Designing an antibody against 5-carboxymethyl-2-hydroxymuconate isomerase

The target is 5-carboxymethyl-2-hydroxymuconate isomerase from Pseudomonadota.

Target sequence: MPHCIVEHSASLDGELILPLVFSGAMKSALFEADGSDIKVRSIAYQCYLTGQATSYFVHVVLKILSGRTPAQKQMLSRSVLAQLQTLEIPRCSLTAEVVDIERASYSKWVSGS

Starting antibody Fv, numbered sequentially along each chain: VH: QVQLQESGPGLVKPSETLSLTCTVSGFDPTGYRYHWVRQAPGKGLEWLGVISFSGKTKYNTPFTSRLTISVDTSKNQFSLKLSSVTAADTAVYYCARSRASGFEHWGQGTLVTVSS VL: EIVLTQSPDFQSVTPKEKVTITCRASQSVERFLHWYQQKPDQSPKLLIKHADVLQSGIPSRFSGSGSGTDFTLTINSLEAEDAATYYCQQDYKKPLTFGQGTKLEIK

A model of the two together, with the target as the first chain:
Amino acid sequence: MPHCIVEHSASLDGELILPLVFSGAMKSALFEADGSDIKVRSIAYQCYLTGQATSYFVHVVLKILSGRTPAQKQMLSRSVLAQLQTLEIPRCSLTAEVVDIERASYSKWVSGS
Amino acid sequence: QVQLQESGPGLVKPSETLSLTCTVSGFDPTGYRYHWVRQAPGKGLEWLGVISFSGKTKYNTPFTSRLTISVDTSKNQFSLKLSSVTAADTAVYYCARSRASGFEHWGQGTLVTVSS
Amino acid sequence: EIVLTQSPDFQSVTPKEKVTITCRASQSVERFLHWYQQKPDQSPKLLIKHADVLQSGIPSRFSGSGSGTDFTLTINSLEAEDAATYYCQQDYKKPLTFGQGTKLEIK
Repeated sequence: MPHCIVEHSASLDGELILPLVFSGAMKSALFEADGSDIKVRSIAYQCYLTGQATSYFVHVVLKILSGRTPAQKQMLSRSVLAQLQTLEIPRCSLTAEVVDIERASYSKWVSGS
Repeated sequence: QVQLQESGPGLVKPSETLSLTCTVSGFDPTGYRYHWVRQAPGKGLEWLGVISFSGKTKYNTPFTSRLTISVDTSKNQFSLKLSSVTAADTAVYYCARSRASGFEHWGQGTLVTVSS
Repeated sequence: EIVLTQSPDFQSVTPKEKVTITCRASQSVERFLHWYQQKPDQSPKLLIKHADVLQSGIPSRFSGSGSGTDFTLTINSLEAEDAATYYCQQDYKKPLTFGQGTKLEIK
């Protein structure tokens, strides 16, 4: 059940970014096969500063239930990054990190159809 | 590798609806946007509008009352309908695809003539 | 709406000369400015995106520069096959807009 939170430069289109993050999480094979448990959302930043070599950024925080190995987490972040790289935005910093959610304190309910 | 191809009638009568389809072949539609662009004979390029594969649209201001762009994901197609056409709508119509920016792929274009 | 104004509208040029085409935006488009080549009876072809990124398969004699409002397309040693109409285009803000075009003829 990943919560994928995207932070990005406001000049970039979040509607292009969200499907790529979703696809990267799917391709990791760590979650439901139909993607029903993946949630992706974004926040655009009007004010930000990057290093002189870059003009834009996209950062993804992948919040997942604890218990995955370091290798699984690295594969997840790499899978998401690979999808983001297909944007081919020059002078753009692309990053992804994985953050554990404590299993014992996590609650979930989904309404039926 | 990706190919876009326009199809539809080449002749449309004034006041009727111009209807075109763009068929997209060859790969994953995720994260792309699909555009219609036209060019009147001897004139420049004019952006008409865009649709995402999810169906969200945006139209150029002069066309908001007459233009509908739609997508059929089961057929890998998106379509243009332009109502109440006049001779001023005679143009070559292109479909095009973008990812983050720039129209990297274009159809061959199809001439639509509006004539009595 | 962001208006793109190209200069010149038309230029007749000798092979092997350097050609410069400009595009001025009515407001900043940052680097979201792209250049296309269109030959007669063909669809446009993307040459340069993001002001200065040469696309795969495009000859190295083409280059782009600029940011904000003022942009330049340069052809360093014009070849006969470069006779075409050139367009700038912005996708910084909808509606997407094109410049009016610059037609280059050889000789």

Every structure and effect on binding here is a computed prediction, presumably a reasonable guess, and none has been measured.

Round 1 makes heavy Ala100Met in CDR-H3, and what it produces is tighter predicted binding. Alanine reaches only the target's Leu87 and Ile89. Methionine keeps those and extends to target Leu12, Asp13 and Leu16, so its long, flexible side chain seems to fill a mostly hydrophobic hollow. This design becomes the incumbent, the best so far and the base for subsequent substitutions.

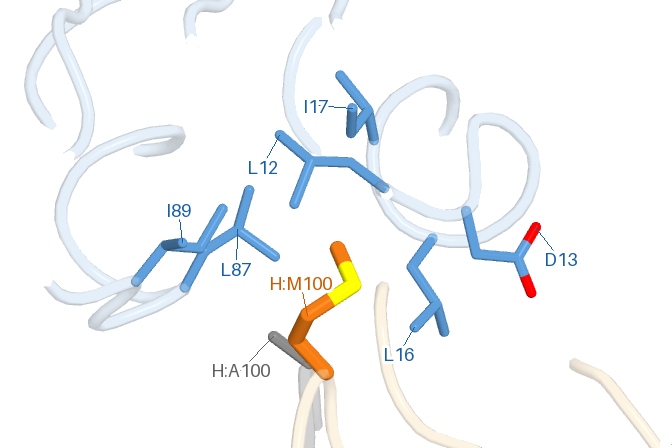
Heavy Ala100Met, with the old side chain gray, the new one orange, and target Leu12, Asp13, Leu16, Ile17, Leu87 and Ile89 blue. Each close-up shows one of several predicted models, with close polar atoms joined by dashes; the text follows the consensus of the predictions, so the two can differ.

In round 2, incorporating light Arg31Tyr and light Asp91Thr is expected to boost affinity. Light Arg31, in CDR-L1, holds a positive charge beside the target's Arg91. Tyrosine keeps that contact without the repulsion and also rests against target Tyr56. Light position 91, in CDR-L3, has no lasting contact before or after. Elsewhere, heavy Arg99 gains a hydrogen bond to the backbone of target Thr86, heavy Met100 reaches target Ile17, and light Phe32 reaches target Leu12. The tyrosine is easier to rationalize, but the credit cannot be divided. Both substitutions join the incumbent.

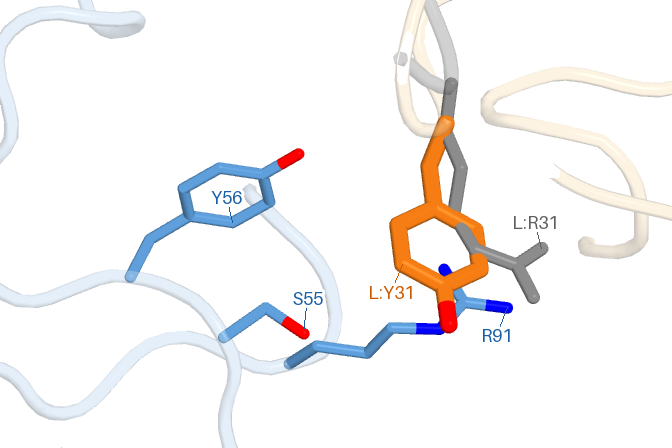
Light Arg31Tyr beside target Ser55, Tyr56 and Arg91.

The short version for round 3, heavy Glu104Gln with light Phe32Asn: likely worse binding. Glutamine removes a CDR-H3 negative charge near target Glu88, which looks helpful. In CDR-L1, however, the phenylalanine ring covers target Ser11, Leu12 and Tyr56, while asparagine only grazes that tyrosine. Neighboring light Glu30 and Tyr31 lose contacts too, as does heavy Arg99. The lost packing may outweigh any relief of charge, and the pair is dropped.

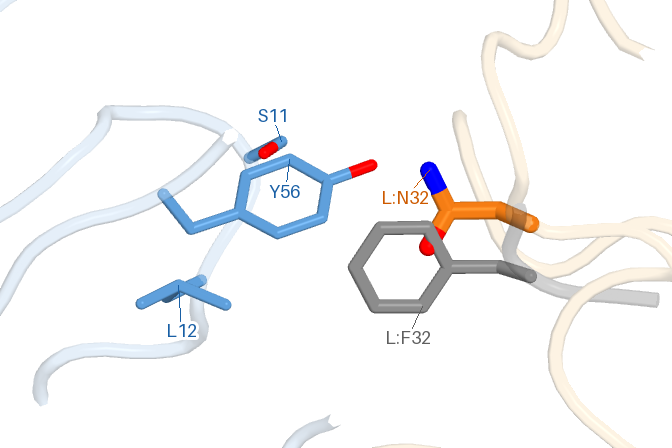
Light Phe32Asn beside target Ser11, Leu12 and Tyr56.

What heavy Met100Phe and light Phe32Tyr produce in round 4 is much weaker predicted binding. Heavy Phe100 touches the same residues as methionine. Light Tyr32 adds hydrogen bonds to target Ser11 but lets go of target Leu12. These modest differences do not explain so large a drop, though a rigid ring may fit the hollow poorly.

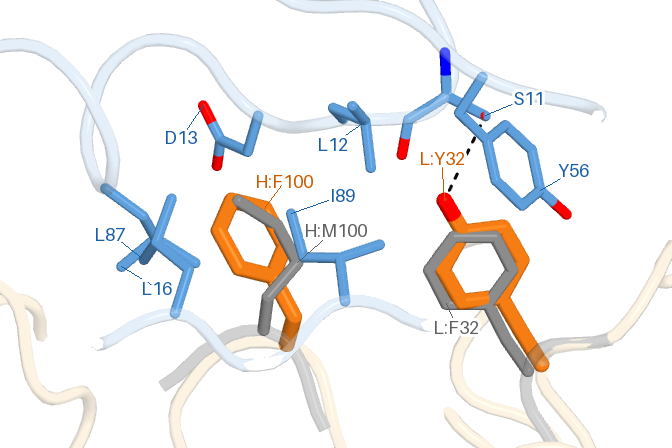
Heavy Met100Phe and light Phe32Tyr among target Ser11, Leu12, Leu16, Tyr56, Leu87 and Ile89.

Round 5 incorporates heavy Met100Tyr alone, which is predicted to reduce affinity. Tyrosine retains all of methionine's partners and adds a hydrogen bond to the backbone of target Asp13. Touching the same residues need not mean fitting them equally well, and the hollow probably prefers a side chain that can bend. Methionine stays.

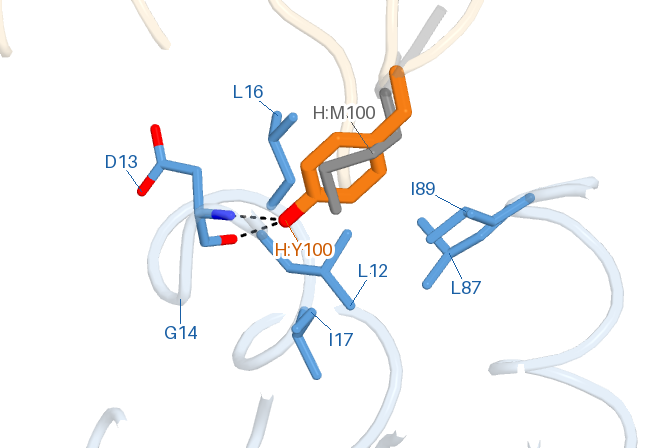
Heavy Met100Tyr among target Leu12, Asp13, Leu16, Ile17, Leu87 and Ile89.

For round 6, heavy Thr30Ile with light Phe32Glu, the short version is likely worse binding. Heavy position 30, in CDR-H1, lies against target Pro19 either way. Glutamate trades the ring's broad contact for a hydrogen bond to target Tyr56. Nearby light residues pick up contacts, while heavy Arg99 loses a hydrogen bond to target Thr86. As in round 3, a polar group seems a poor replacement for the ring.

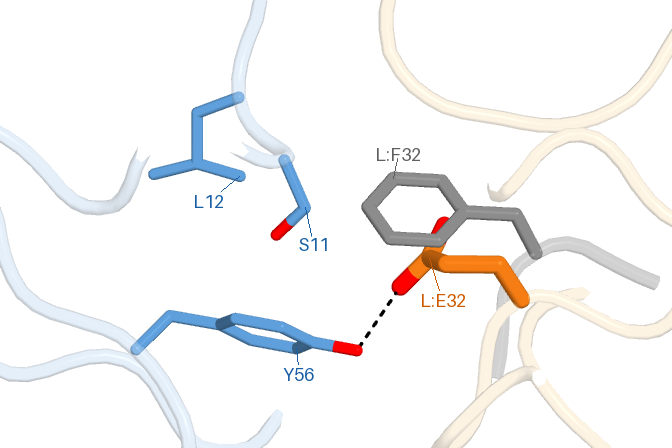
Light Phe32Glu beside target Ser11, Leu12 and Tyr56.

Round 7 pairs heavy Thr30Val with light Tyr31Phe, producing essentially unaltered predicted binding. Valine still meets target Pro19, and phenylalanine still lies against target Tyr56 and Arg91, although heavy Arg99 loses its bond to the target backbone. The ring at light position 31 apparently matters more than its hydroxyl. The incumbent stands.

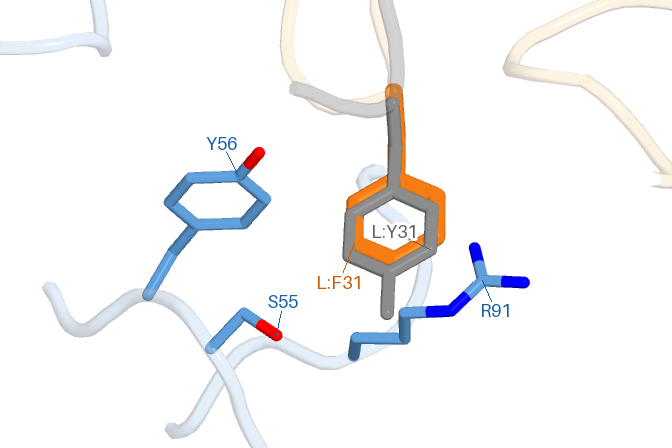
Light Tyr31Phe beside target Ser55, Tyr56 and Arg91.

Incorporating heavy Arg99Phe in round 8 is expected to reduce affinity. This CDR-H3 arginine lies along the target's helical residues Leu20, Thr86 and Leu87, and hydrogen bonds to both the side chain and backbone of that threonine. Phenylalanine touches target Leu16 and Leu87 but cannot make those bonds, and heavy Thr30 and Met100 also lose packing. The site seems to reward arginine's combination of reach and a polar tip.

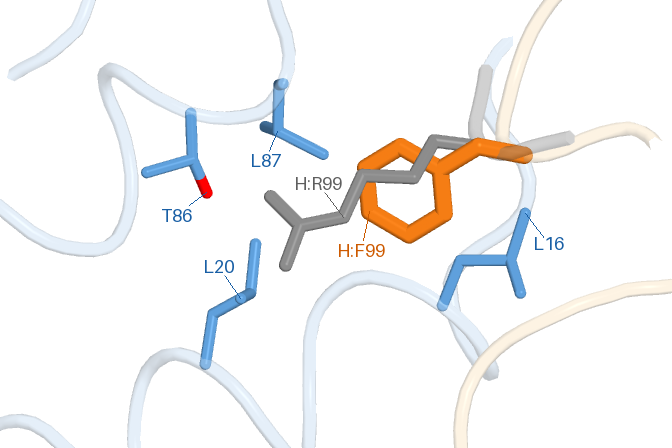
Heavy Arg99Phe beside target Leu16, Leu20, Thr86 and Leu87.

The short version for round 9, heavy Met100Trp with light Glu30Leu: likely far worse binding. The antibody can no longer be placed reliably on the target, so there are no new contacts to interpret. Tryptophan may be too bulky for methionine's hollow, and leucine cannot reproduce the CDR-L1 glutamate's hydrogen bonds to target Ser11 and Tyr56. Either or both could be responsible.

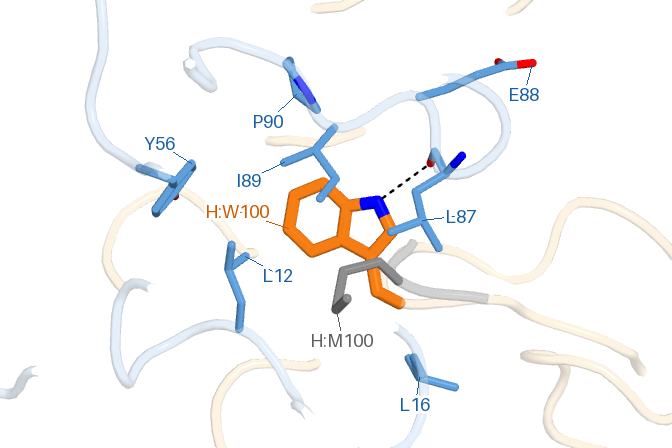
Heavy Met100Trp with target Leu12, Leu16, Tyr56, Leu87, Glu88, Ile89 and Pro90.

What heavy Arg33Lys produces in round 10 is about the same predicted binding. The CDR-H1 arginine forms salt bridges with target Asp13 and Glu15 and leans on target Leu16. Lysine keeps the aspartate and leucine contacts, while heavy Ser52 picks up a hydrogen bond to the glutamate. It looks like an even trade, and the incumbent keeps arginine.

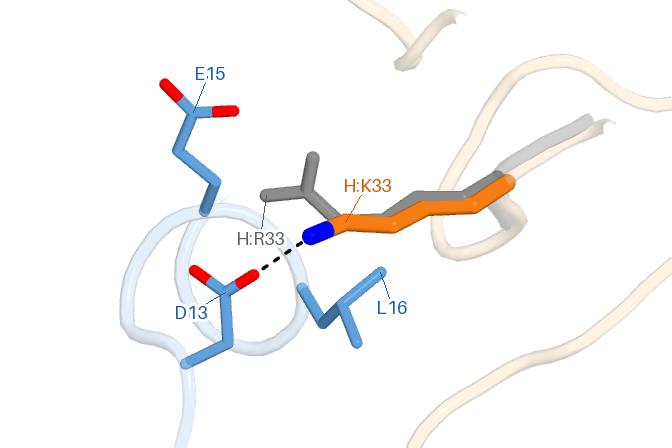
Heavy Arg33Lys beside target Asp13, Glu15 and Leu16.

In round 11, incorporating heavy Arg99Leu and heavy Met100Leu is predicted to reduce affinity sharply. Heavy Leu99 loses the hydrogen bonds to target Thr86 and only skims the surface. Heavy Leu100, branched and shorter than methionine, misses target Leu12 and Ile17. CDR-H1 also loses contacts with target Pro19 and Asp13. Shortening both side chains plausibly loosens the center of the interface.

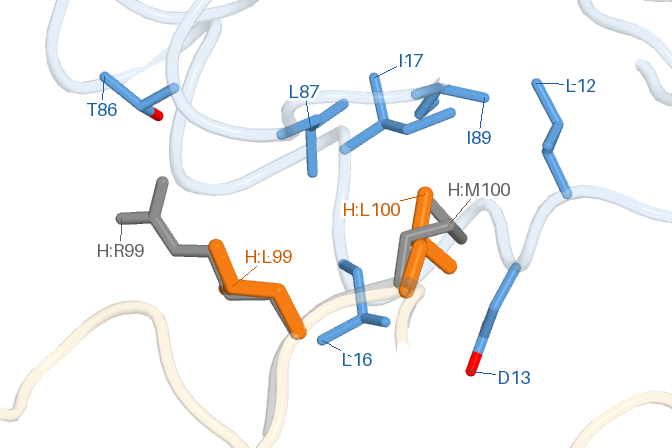
Heavy Arg99Leu and Met100Leu among target Leu12, Leu16, Ile17, Thr86, Leu87 and Ile89.

Round 12 is heavy Ser101Gly, and the short version is likely no change. Neither residue engages the target steadily at this CDR-H3 position, so the serine side chain appears dispensable. Heavy Met100 slips away from target Ile17 at no evident cost. The substitution is not carried forward.

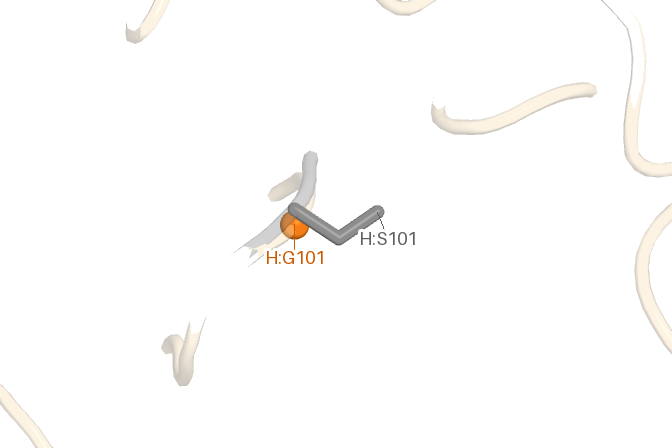
Heavy Ser101Gly, with no target residue near enough to draw.

What heavy Gly31Asp and heavy Arg99Thr produce in round 13 is weaker computed binding. In CDR-H1, aspartate reaches target Leu20, where glycine only brushed target Leu16 and Pro19. Threonine makes faint contact and no hydrogen bond to target Thr86, and heavy Thr30 leaves target Pro19. Polarity without length seems insufficient at heavy position 99.

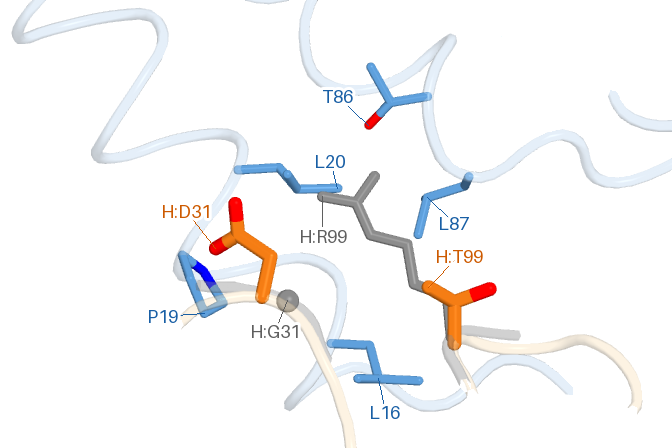
Heavy Arg99Thr and Gly31Asp beside target Leu16, Pro19, Leu20, Thr86 and Leu87.

Incorporating heavy Arg33Thr and light Tyr92Ser in round 14 is not expected to alter affinity appreciably. Threonine keeps the contact with target Leu16 but gives up the salt bridges. In CDR-L3, serine loses tyrosine's marginal contact with target Ser11. This suggests the bridges contribute little, as often happens where water competes for charged groups. The incumbent is unchanged.

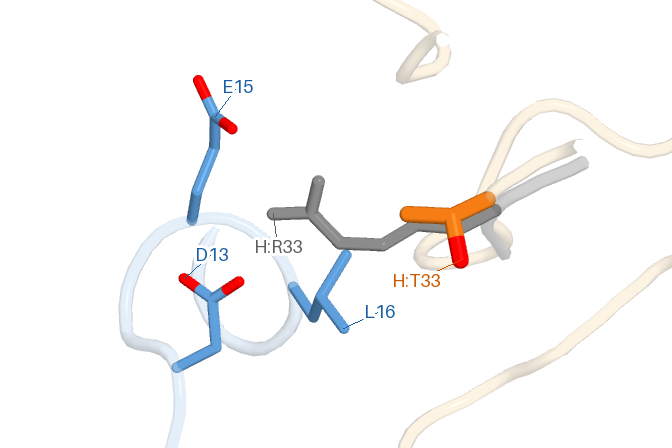
Heavy Arg33Thr beside target Asp13, Glu15 and Leu16.

The short version for round 15, heavy Gly31Ala with light Glu30Leu: likely worse binding. Alanine, like glycine, hardly meets the target. Leucine forfeits the hydrogen bonds to target Ser11 and Tyr56 and offers little packing in return, while heavy Thr30, Arg99 and Met100 each shed contact. Those hydroxyl-bearing target residues probably prefer a polar partner, though the leucine is not tested alone.

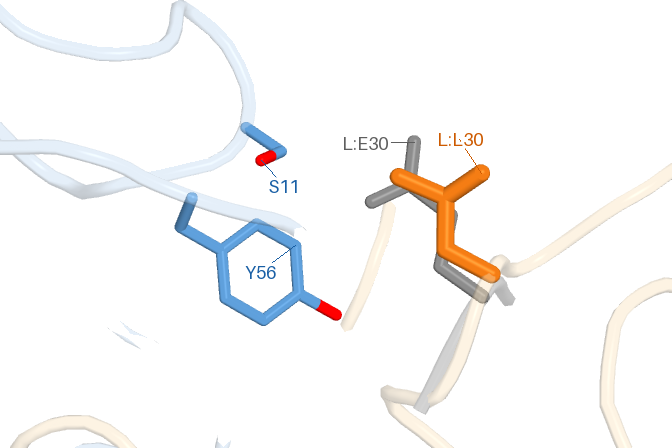
Light Glu30Leu beside target Ser11 and Tyr56.

Round 16 combines heavy Arg99Trp with light Tyr92Gly, producing much weaker predicted binding. Tryptophan still touches target Leu20 and bonds to the backbone of target Thr86, but loses that threonine's side chain and target Leu87. Glycine makes no steady contact and may make CDR-L3 floppier. The contacts alone do not account for the size of the loss.

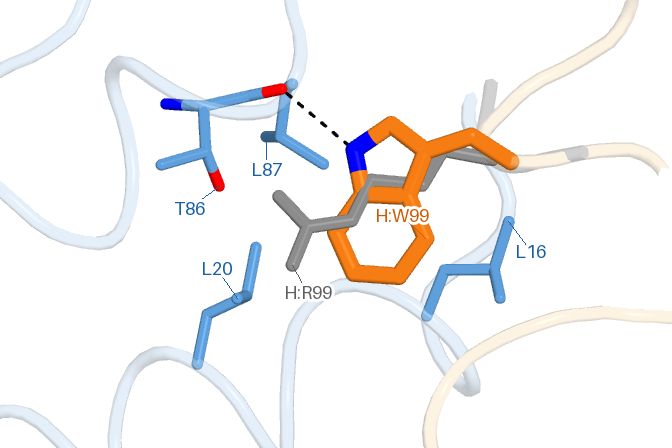
Heavy Arg99Trp beside target Leu16, Leu20, Thr86 and Leu87.

In round 17, incorporating heavy Arg33Glu and light Tyr92Leu is predicted to boost affinity. Leucine settles against target Ser11, which tyrosine only brushed. Glutamate keeps the contact with target Leu16, but replaces the salt bridges with a negative charge near target Asp13, and heavy Thr30 loses target Pro19. Better packing by leucine may outweigh those costs, but the contacts do not fully explain the gain, and neither substitution is isolated. Both enter the incumbent.

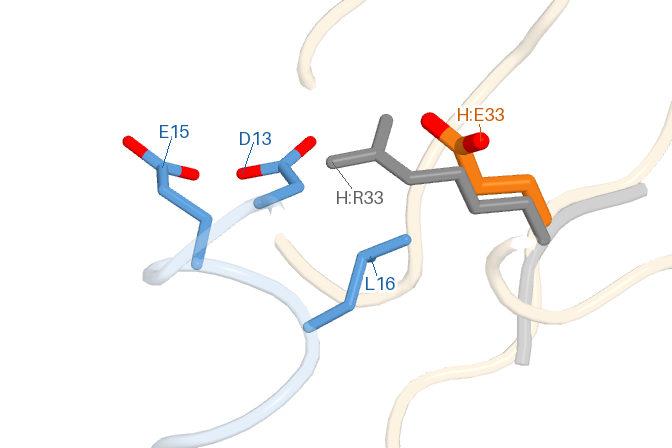
Heavy Arg33Glu beside target Asp13, Glu15 and Leu16.

Round 18 tries heavy Arg99Phe on this new incumbent, and the short version is likely worse binding. The ring now sits against target Leu20, Thr86 and Leu87, yet arginine's hydrogen bonds are gone. With packing preserved, those bonds become the most plausible reason for arginine's advantage.

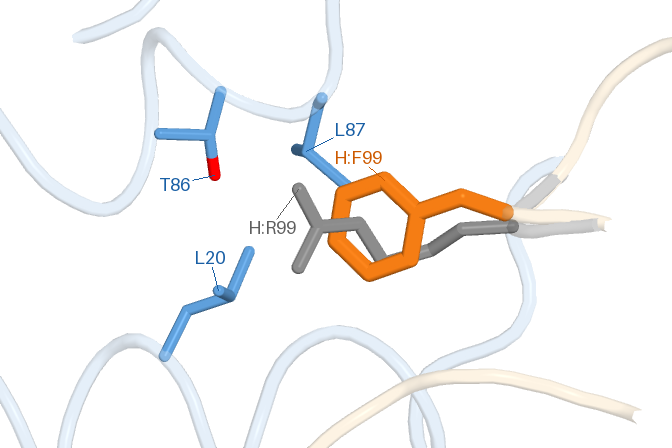
Heavy Arg99Phe beside target Leu20, Thr86 and Leu87.

The best design overall comes from round 17. It carries heavy Arg33Glu and Ala100Met with light Arg31Tyr, Asp91Thr and Tyr92Leu. Its interface is modeled with confidence, and it is predicted to bind far better than the starting antibody.

Final sequence: VH: QVQLQESGPGLVKPSETLSLTCTVSGFDPTGYEYHWVRQAPGKGLEWLGVISFSGKTKYNTPFTSRLTISVDTSKNQFSLKLSSVTAADTAVYYCARSRMSGFEHWGQGTLVTVSS VL: EIVLTQSPDFQSVTPKEKVTITCRASQSVEYFLHWYQQKPDQSPKLLIKHADVLQSGIPSRFSGSGSGTDFTLTINSLEAEDAATYYCQQTLKKPLTFGQGTKLEIK

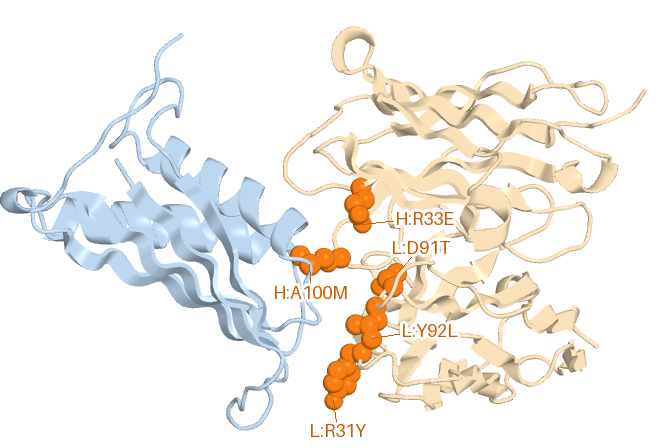
The whole final complex, with the target pale blue, the antibody pale orange, and side chains that differ from the start as orange spheres.

Against this target, the predictions favor an interface carried by CDR-H3 and CDR-L1. Heavy position 100 wants a long, flexible hydrophobic side chain, with methionine spanning target Leu12, Leu16, Leu87 and Ile89. Heavy position 99 wants arginine, which can hydrogen bond to target Thr86. On the light chain, the favored set around target Ser11, Tyr56 and Arg91 is a hydrogen-bonding glutamate at 30, an uncharged aromatic ring at 31 and phenylalanine at 32, though this evidence comes from paired substitutions.

Heavy position 33 tolerates positive, neutral and negative side chains, all of which touch target Leu16, and its glutamate is favored in company with light Leu92. The salt bridges from light Lys49 to target Glu88 and from light Asp52 to target Arg91 persist but are untested. The predictions argue against aromatic rings at heavy 99 or 100, shorter side chains at either, small polar or acidic residues at light 32, and leucine at light 30. They also suggest caution about trading a good fit for an extra hydrogen bond.